Side-chain requirements of a nanobody against a Rho-binding antiterminator

The surface covered by the binder, on the Rho-binding antiterminator of Undibacterium, was made up of several strands, two short helical segments and loops, including a stretch near the N-terminus. It mixed leucine and valine side chains with many charged and polar ones. The binder was a nanobody of 122 residues, numbered here sequentially along the chain, as is the target, rather than by an antibody scheme.

Target sequence: MNNTPENTYRSVNCEFHDVLEALATRRQRCVLVYLAEDGSTQTCEALITDVYAKAGADYLRLDNASELRLDRLLQVDGERPEQFELRFPNR

Starting nanobody: QVQLVESGGGLVQAGGSLRLSCAASGSIFSIALMGWYRQAPGKQRELVAVITAGGRAFYADSVEGRSTISSDNAKNTVYLQLSSLKPEDTAVYYCNAQVLDPRNPTILDEYWGQGTQVTVSS

All structures and outcomes described here were computed, and none was measured. Each variant was built from, and compared with, the best design available at that point, termed the reference.

The first variant combined Leu33Phe in CDR1 with Ala53Ile in CDR2. Leu33 had only grazed the target's Leu35 and Thr41, while Ala53 lay against its Glu82. Predicted binding fell sharply with the pair, and no reliable complex was obtained. Both mutations added bulk, so crowding was plausible, although it could not be assigned to either site.

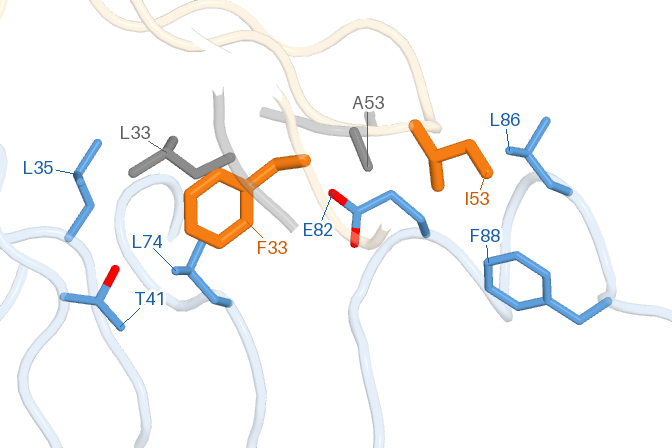
Leu33Phe and Ala53Ile with target Leu35, Thr41, Leu74 and Glu82, showing old side chains in gray, new ones in orange and target residues in blue. These views use one predicted model apiece and draw its polar contacts as dashes; the text counts only contacts that most of the models share.

Ala53Gly was next paired with Pro105Tyr, in CDR3, where the proline's backbone formed a hydrogen bond to target Gln75. Introducing these mutations lowered the predicted affinity and left the binding mode uncertain. Removing the methyl group beside target Glu82, or the ring that restrained CDR3, may have loosened the fit.

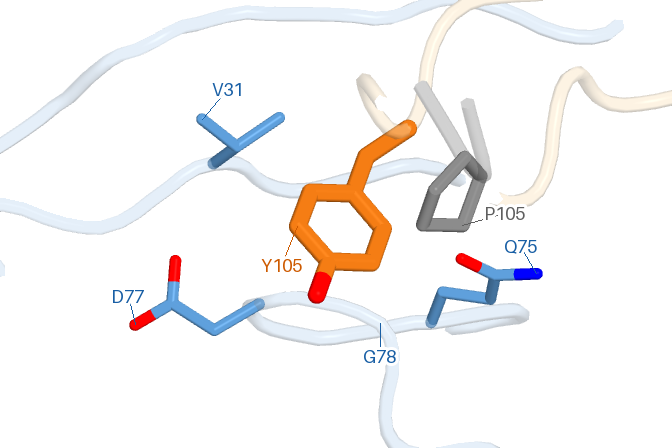
Pro105Tyr with target Val31, Gln75, Asp77 and Gly78.

Val50Met altered a CDR2 residue resting against target Leu35. As a result, the computed affinity decreased greatly, and the nanobody could not be placed with confidence. Methionine is also hydrophobic, so the site probably depended on the short, branched shape of valine.

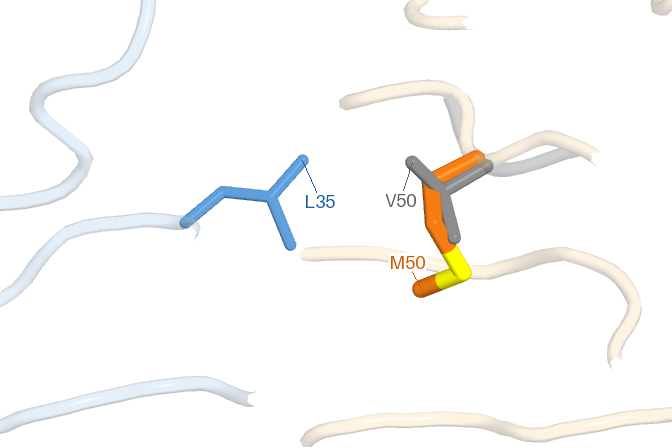
Val50Met with target Leu35.

Phe58Leu and Pro105Asp replaced a CDR2 ring lying across target Leu35, Asp71 and Arg72, together with the proline bonded to Gln75. Modelled binding deteriorated severely relative to the reference, with no dependable pose. Leucine may have covered too little of that patch, but the new charge in CDR3 could also have been responsible.

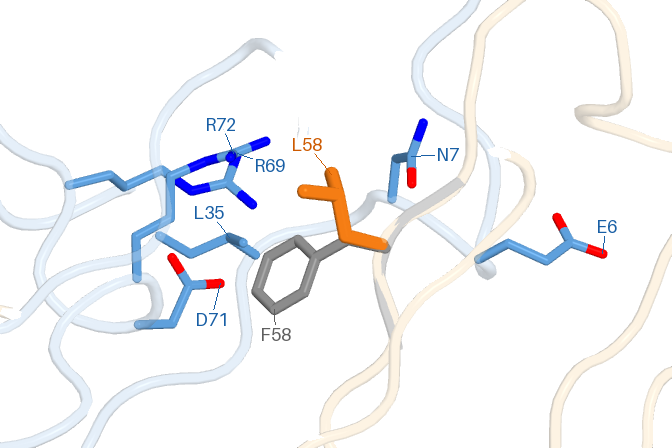
Phe58Leu, superposed on the reference pose, with target Leu35, Asp71 and Arg72.

Tyr59His and Gln98Ala affected both CDR2 and CDR3. Tyr59 had contacted target Glu6 and made a backbone hydrogen bond to Asn7, and Gln98 was hydrogen-bonded to target Thr41. Against the reference, the pair greatly lowered predicted affinity and gave no trustworthy complex. Alanine cannot reproduce a bond made by the glutamine amide, which offered one possible explanation.

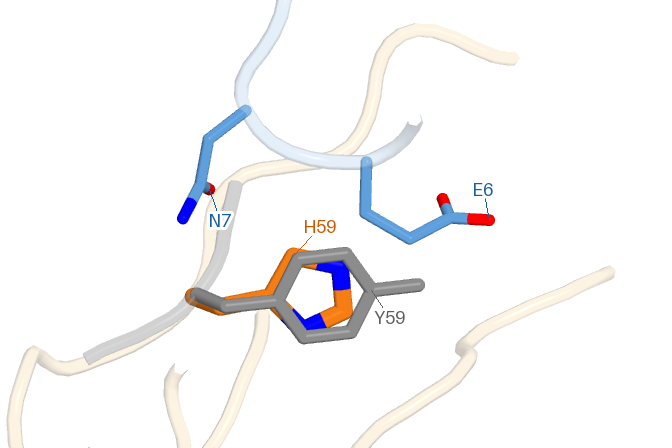
Tyr59His with target Glu6 and Asn7.

Leu33Ala shortened the CDR1 side chain that had brushed target Leu35 and Thr41. With this mutation the predicted affinity rose, and the variant became the reference. Ala33 made no persistent contact itself, but binder Leu47 now met target Asp38, and Gln98 gained hydrogen bonds to the backbone of target Gly39 and Thr41. The smaller residue apparently let its neighbours settle closer.

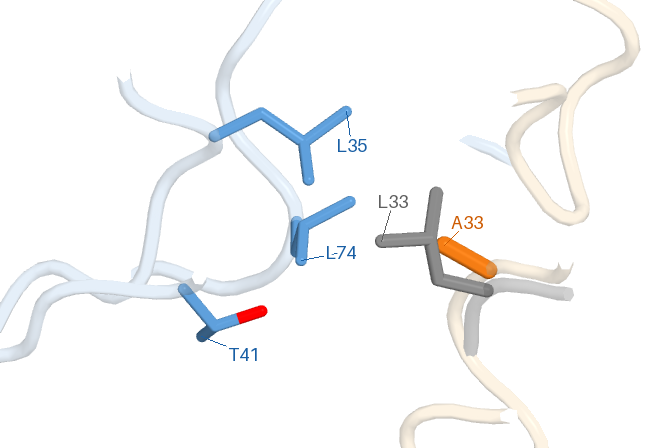
Leu33Ala with target Leu35, Thr41 and Leu74.

Gly54Gln added a side chain to a CDR2 residue whose backbone was hydrogen-bonded to target Arg10. Predicted binding went down. The glutamine reached target Pro81 and Glu82, but the bond to Arg10 was no longer seen, nor was that between binder Tyr59 and target Asn7. Accommodating so long a side chain may have displaced the loop.

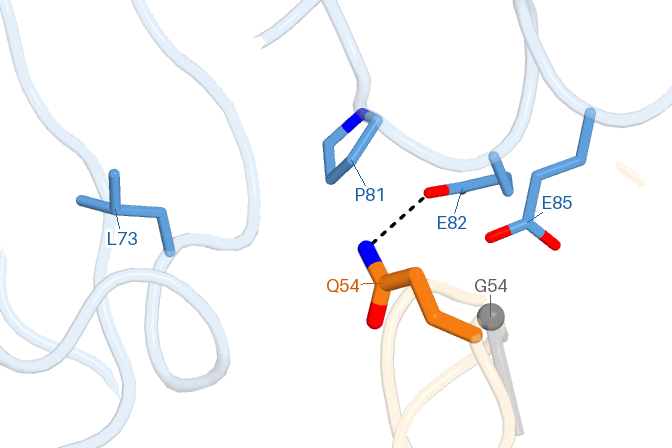
Gly54Gln with target Pro81, Glu82 and Glu85.

Phe58Ile and Pro105Val placed branched aliphatic residues at the positions contacting target Leu35, Asp71 and Arg72 and target Gln75, respectively. Introducing them lowered the expected affinity substantially, and no convincing pose emerged. Hydrophobic character alone evidently could not replace at least one of the two rings.

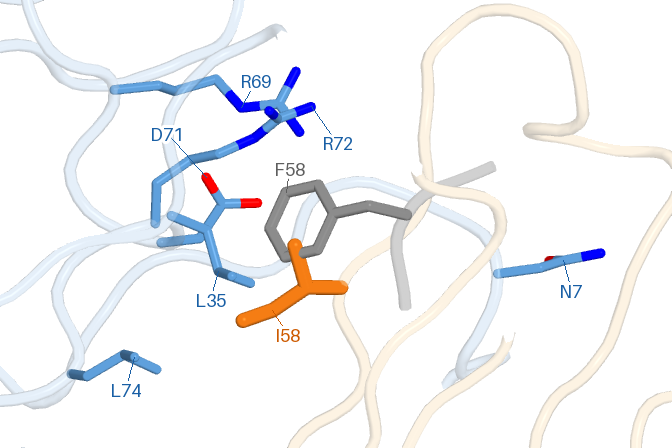
Phe58Ile with target Leu35, Asp71, Arg72 and Leu74.

Arg56Asn was combined with Pro105Thr, again replacing the proline bonded to target Gln75. Arg56, in CDR2, had hydrogen-bonded to the backbone of target Arg10 and Ser11 and leaned on Arg10 and Asp71, bringing the two arginines' positive charges close. As a result of the pair, predicted affinity decreased steeply and the complex became ill-defined. Asparagine removed the repulsion but may have been too short to cover the site, and the proline's contribution remained unresolved.

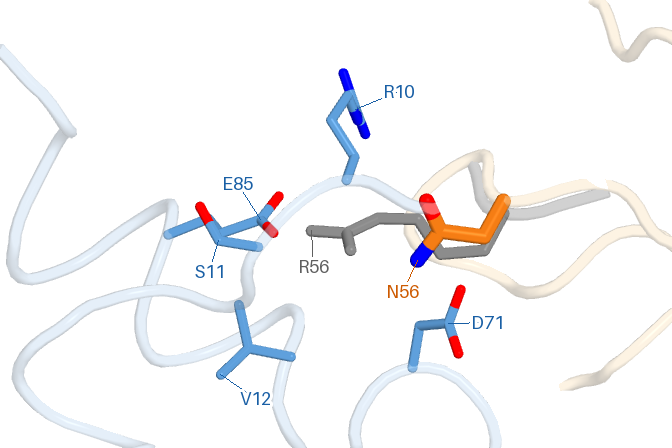
Arg56Asn, superposed on the reference pose, with target Arg10, Ser11, Val12 and Asp71.

Arg56Phe replaced the same arginine, while Leu108Thr changed a CDR3 residue touching target Val33 and Thr41. Modelled binding improved over the reference, and both mutations were carried forward. Phe56 spread across target Arg10, Ser11, Val12 and Asp71, whereas Thr108 retained only Thr41, and Gln98 lost its bonds to the target backbone. A broad, neutral ring plausibly preserved coverage while relieving repulsion from Arg10, though neither mutation was tested alone.

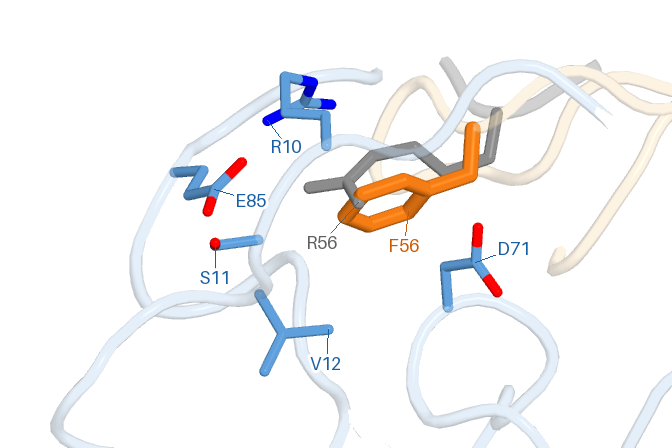
Arg56Phe with target Arg10, Ser11, Val12 and Asp71.

Phe58Ala and Thr108Arg removed the ring over target Leu35, Asp71 and Arg72 and enlarged the residue beside target Thr41. Taking the reference as the baseline, they greatly lowered computed affinity, and no reliable placement was found. Either a cavity at position 58 or a long, charged side chain at position 108 could have accounted for this.

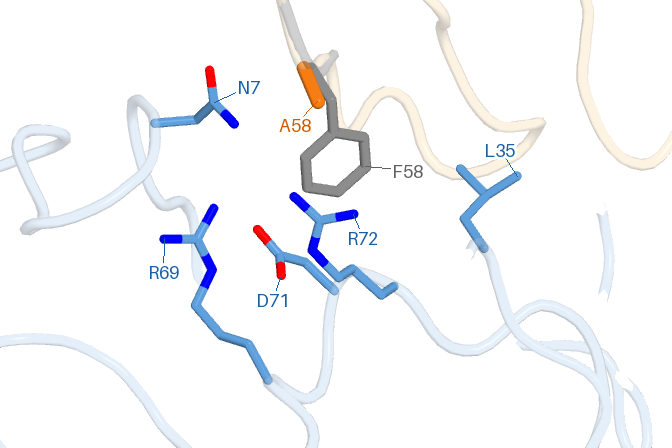
Phe58Ala, superposed on the reference pose, with target Leu35, Asp71 and Arg72.

Phe56Tyr and Phe58Gln changed both CDR2 phenylalanines, one covering target Arg10 to Val12 and Asp71, the other Leu35, Asp71 and Arg72. With these mutations the predicted affinity fell heavily. The nanobody shifted so that Tyr56 took over the former site of Phe58, while Gln58 lay against target Leu35 and Glu37 and bonded to the backbone of Ala36 and Glu37. Gln98 regained its backbone bonds, but the added polar contacts apparently could not compensate for leaving the Arg10 patch.

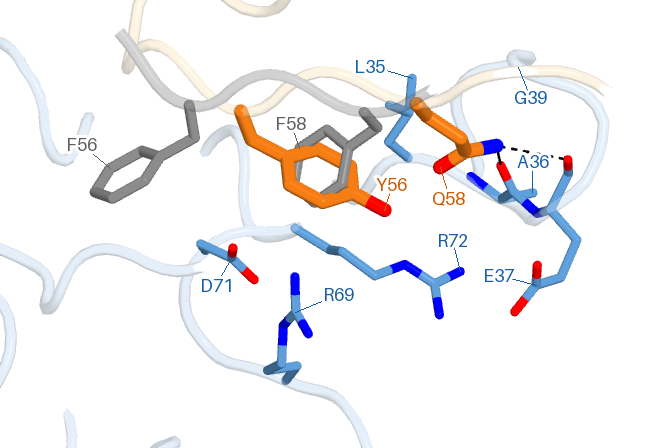
Phe56Tyr and Phe58Gln with target Leu35, Ala36, Glu37, Asp71 and Arg72.

Ser30Asn, at a CDR1 position skimming target Arg80, was paired with Gly54Ala, at the residue bonded through its backbone to target Arg10. Predicted binding went up, and this variant became the reference. In a shifted pose, Asn30 remained marginal, while Ala54 kept the Arg10 bond and added contacts with target Pro81 and Glu82. A methyl group may have filled this space without the disturbance caused by glutamine, although the two mutations were not separated.

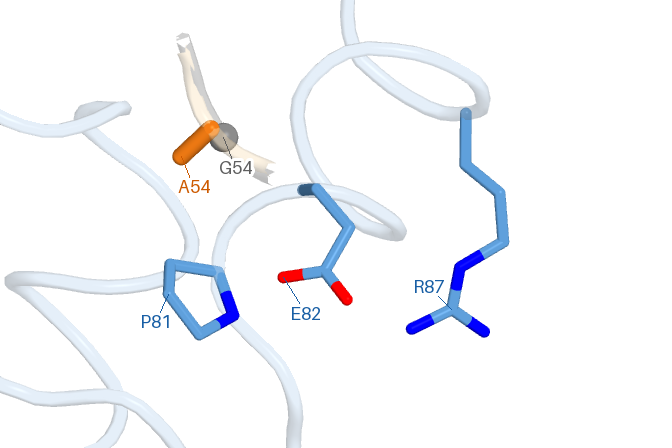
Gly54Ala with target Pro81, Glu82 and Arg87.

Ala54Asn enlarged that same residue, and Pro105Tyr replaced a proline now only loosely touching target Val33 and Gln75. Introducing both lowered predicted affinity by a wide margin. Asn54 kept the alanine's contacts, and Tyr105 met target Val31, Asp77 and Gly78 and bonded through its backbone to Gln75. However, the pose moved, breaking the backbone hydrogen bonds from binder Phe29 and Ile31 to target Arg80 and separating Phe56 from target Ser11. These losses may have outweighed the gains in CDR3.

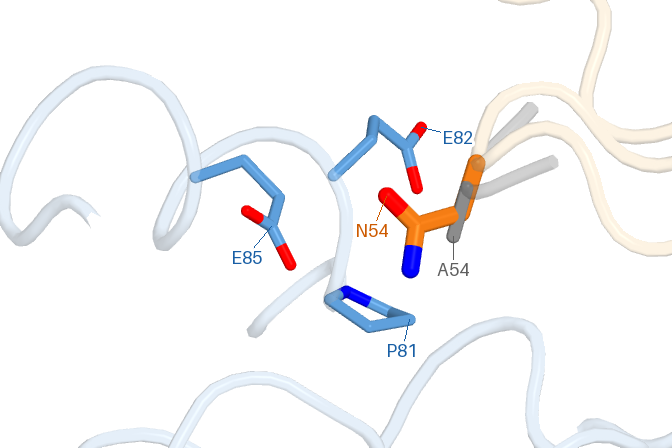
Ala54Asn with target Pro81, Glu82 and Glu85.

Tyr59Leu replaced the CDR2 ring then lying against target Asn7. Computed affinity held at about the same level, and the reference was retained. Leucine made only faint contact with Asn7, suggesting that the tyrosine side chain contributed little in this design.

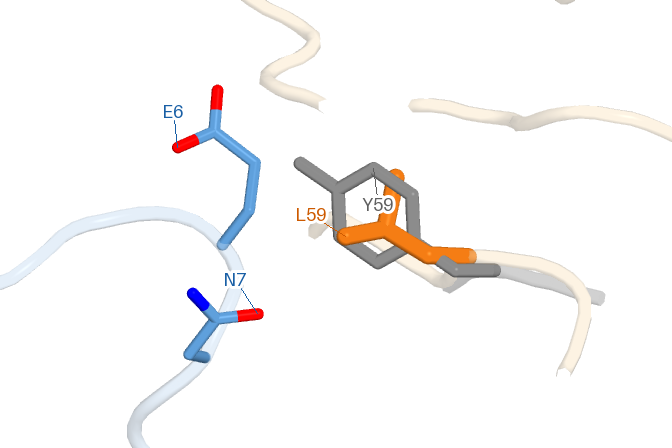
Tyr59Leu with target Glu6 and Asn7.

Phe58Leu, at the patch of target Leu35, Asp71 and Arg72, was then combined with Thr106Phe. Thr106, in CDR3, had touched target Val31 and formed a backbone hydrogen bond to Thr43. Modelled binding deteriorated markedly versus the reference. In the displaced complex, Leu58 contacted Leu35 and Glu37 but neither Asp71 nor Arg72, and Phe56 lost Ser11. Phe106 lay against Val31 and Thr43 without the hydrogen bond. Weaker anchoring of either loop was a plausible cause, despite new bonds from Gln98 to the target backbone.

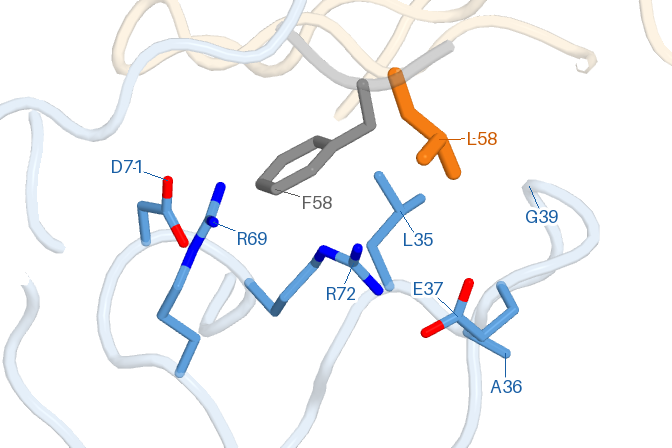
Phe58Leu with target Leu35, Glu37, Asp71 and Arg72.

Thr52Tyr changed a small CDR2 residue seated against target Leu74. Relative to the reference, it lowered predicted affinity drastically, and no credible pose was obtained. The space beside Leu74 was probably too confined for an aromatic ring.

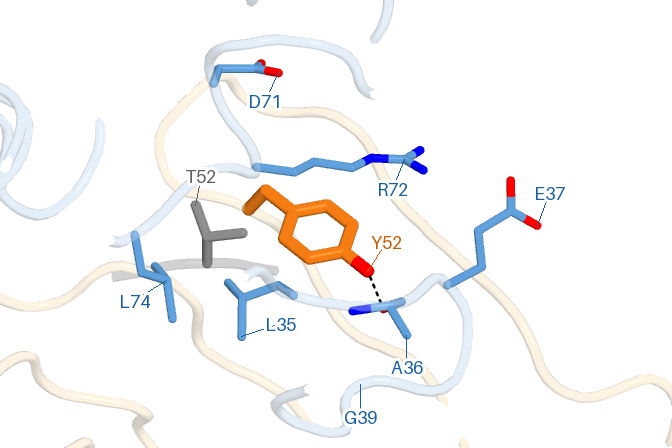
Thr52Tyr with target Leu35, Asp71, Arg72 and Leu74.

Asn30Ser restored the original residue at the slight contact with target Arg80, while Phe56Asp replaced the ring over Arg10, Ser11, Val12 and Asp71. With this pair the expected affinity fell very far, and the binding mode was unresolved. Serine had been present in earlier references, making aspartate the likelier cause, since it offered little surface and would bring a negative charge near target Asp71.

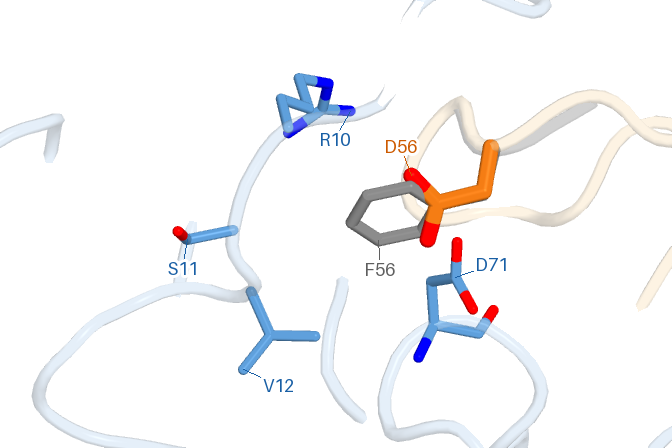
Phe56Asp, superposed on the reference pose, with target Arg10, Ser11, Val12 and Asp71.

Asn30Ile placed a hydrophobic residue where asparagine had just reached target Arg80. Predicted binding stayed roughly unchanged, and the mutation was not adopted. Ile30 lay more fully against Arg80 and Gln98 gained contacts with target Ser40 and Thr41, but binder Phe29, Ile31 and Leu100 lost their interactions with Arg80. The gains and losses appeared to cancel.

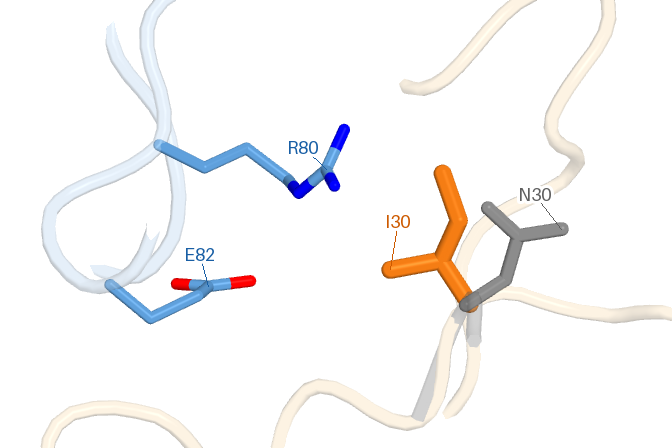
Asn30Ile with target Arg80 and Glu82.

The best design overall therefore carried Ser30Asn, Leu33Ala, Gly54Ala, Arg56Phe and Leu108Thr. It had a confidently modelled interface and was predicted to bind far better than the starting nanobody.

Final sequence: QVQLVESGGGLVQAGGSLRLSCAASGSIFNIAAMGWYRQAPGKQRELVAVITAAGFAFYADSVEGRSTISSDNAKNTVYLQLSSLKPEDTAVYYCNAQVLDPRNPTITDEYWGQGTQVTVSS

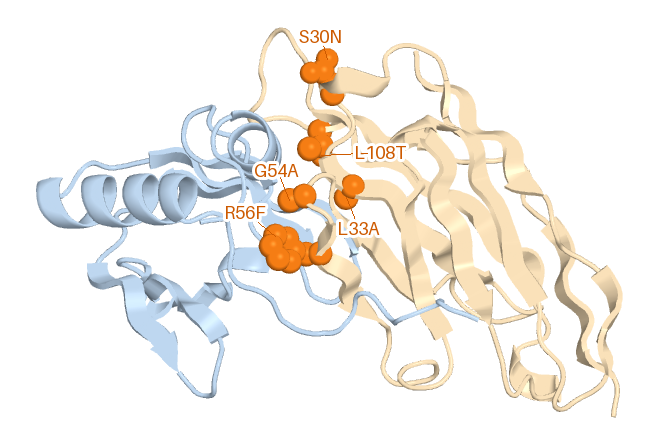
The final complex, with the target in pale blue, the binder in pale orange and side chains differing from the start as orange spheres.

Taken together, the predictions favored an interface centred on CDR2, with phenylalanine at position 56 over target Arg10 to Val12 and Asp71, and at position 58 over Leu35, Asp71 and Arg72. Every variant that replaced Phe58 fared much worse, although each carried a second mutation. Around these rings, compact side chains were preferred: Val50 against target Leu35, Thr52 against Leu74, and alanines at 53 and 54 beside Glu82. Alanine at position 33 was the only improvement isolated by a single mutation.

The favored design also kept backbone hydrogen bonds from binder Phe29 and Ile31 to target Arg80, from Ala54 to Arg10 and from Thr106 to Thr43, together with the bond from Gln98 to Thr41 and a framework contribution from Tyr37 and Leu47 at target Asp38 and Gly39. Positions 30 and 59 tolerated the aliphatic replacements tried. The predictions argued against added bulk at 50 and 52, a long side chain at 54 and, on the evidence of paired mutations only, short polar residues at 56 or the loss of Pro105. Above all, they disfavored new contacts bought by pulling CDR2 away from the patches under its two phenylalanines.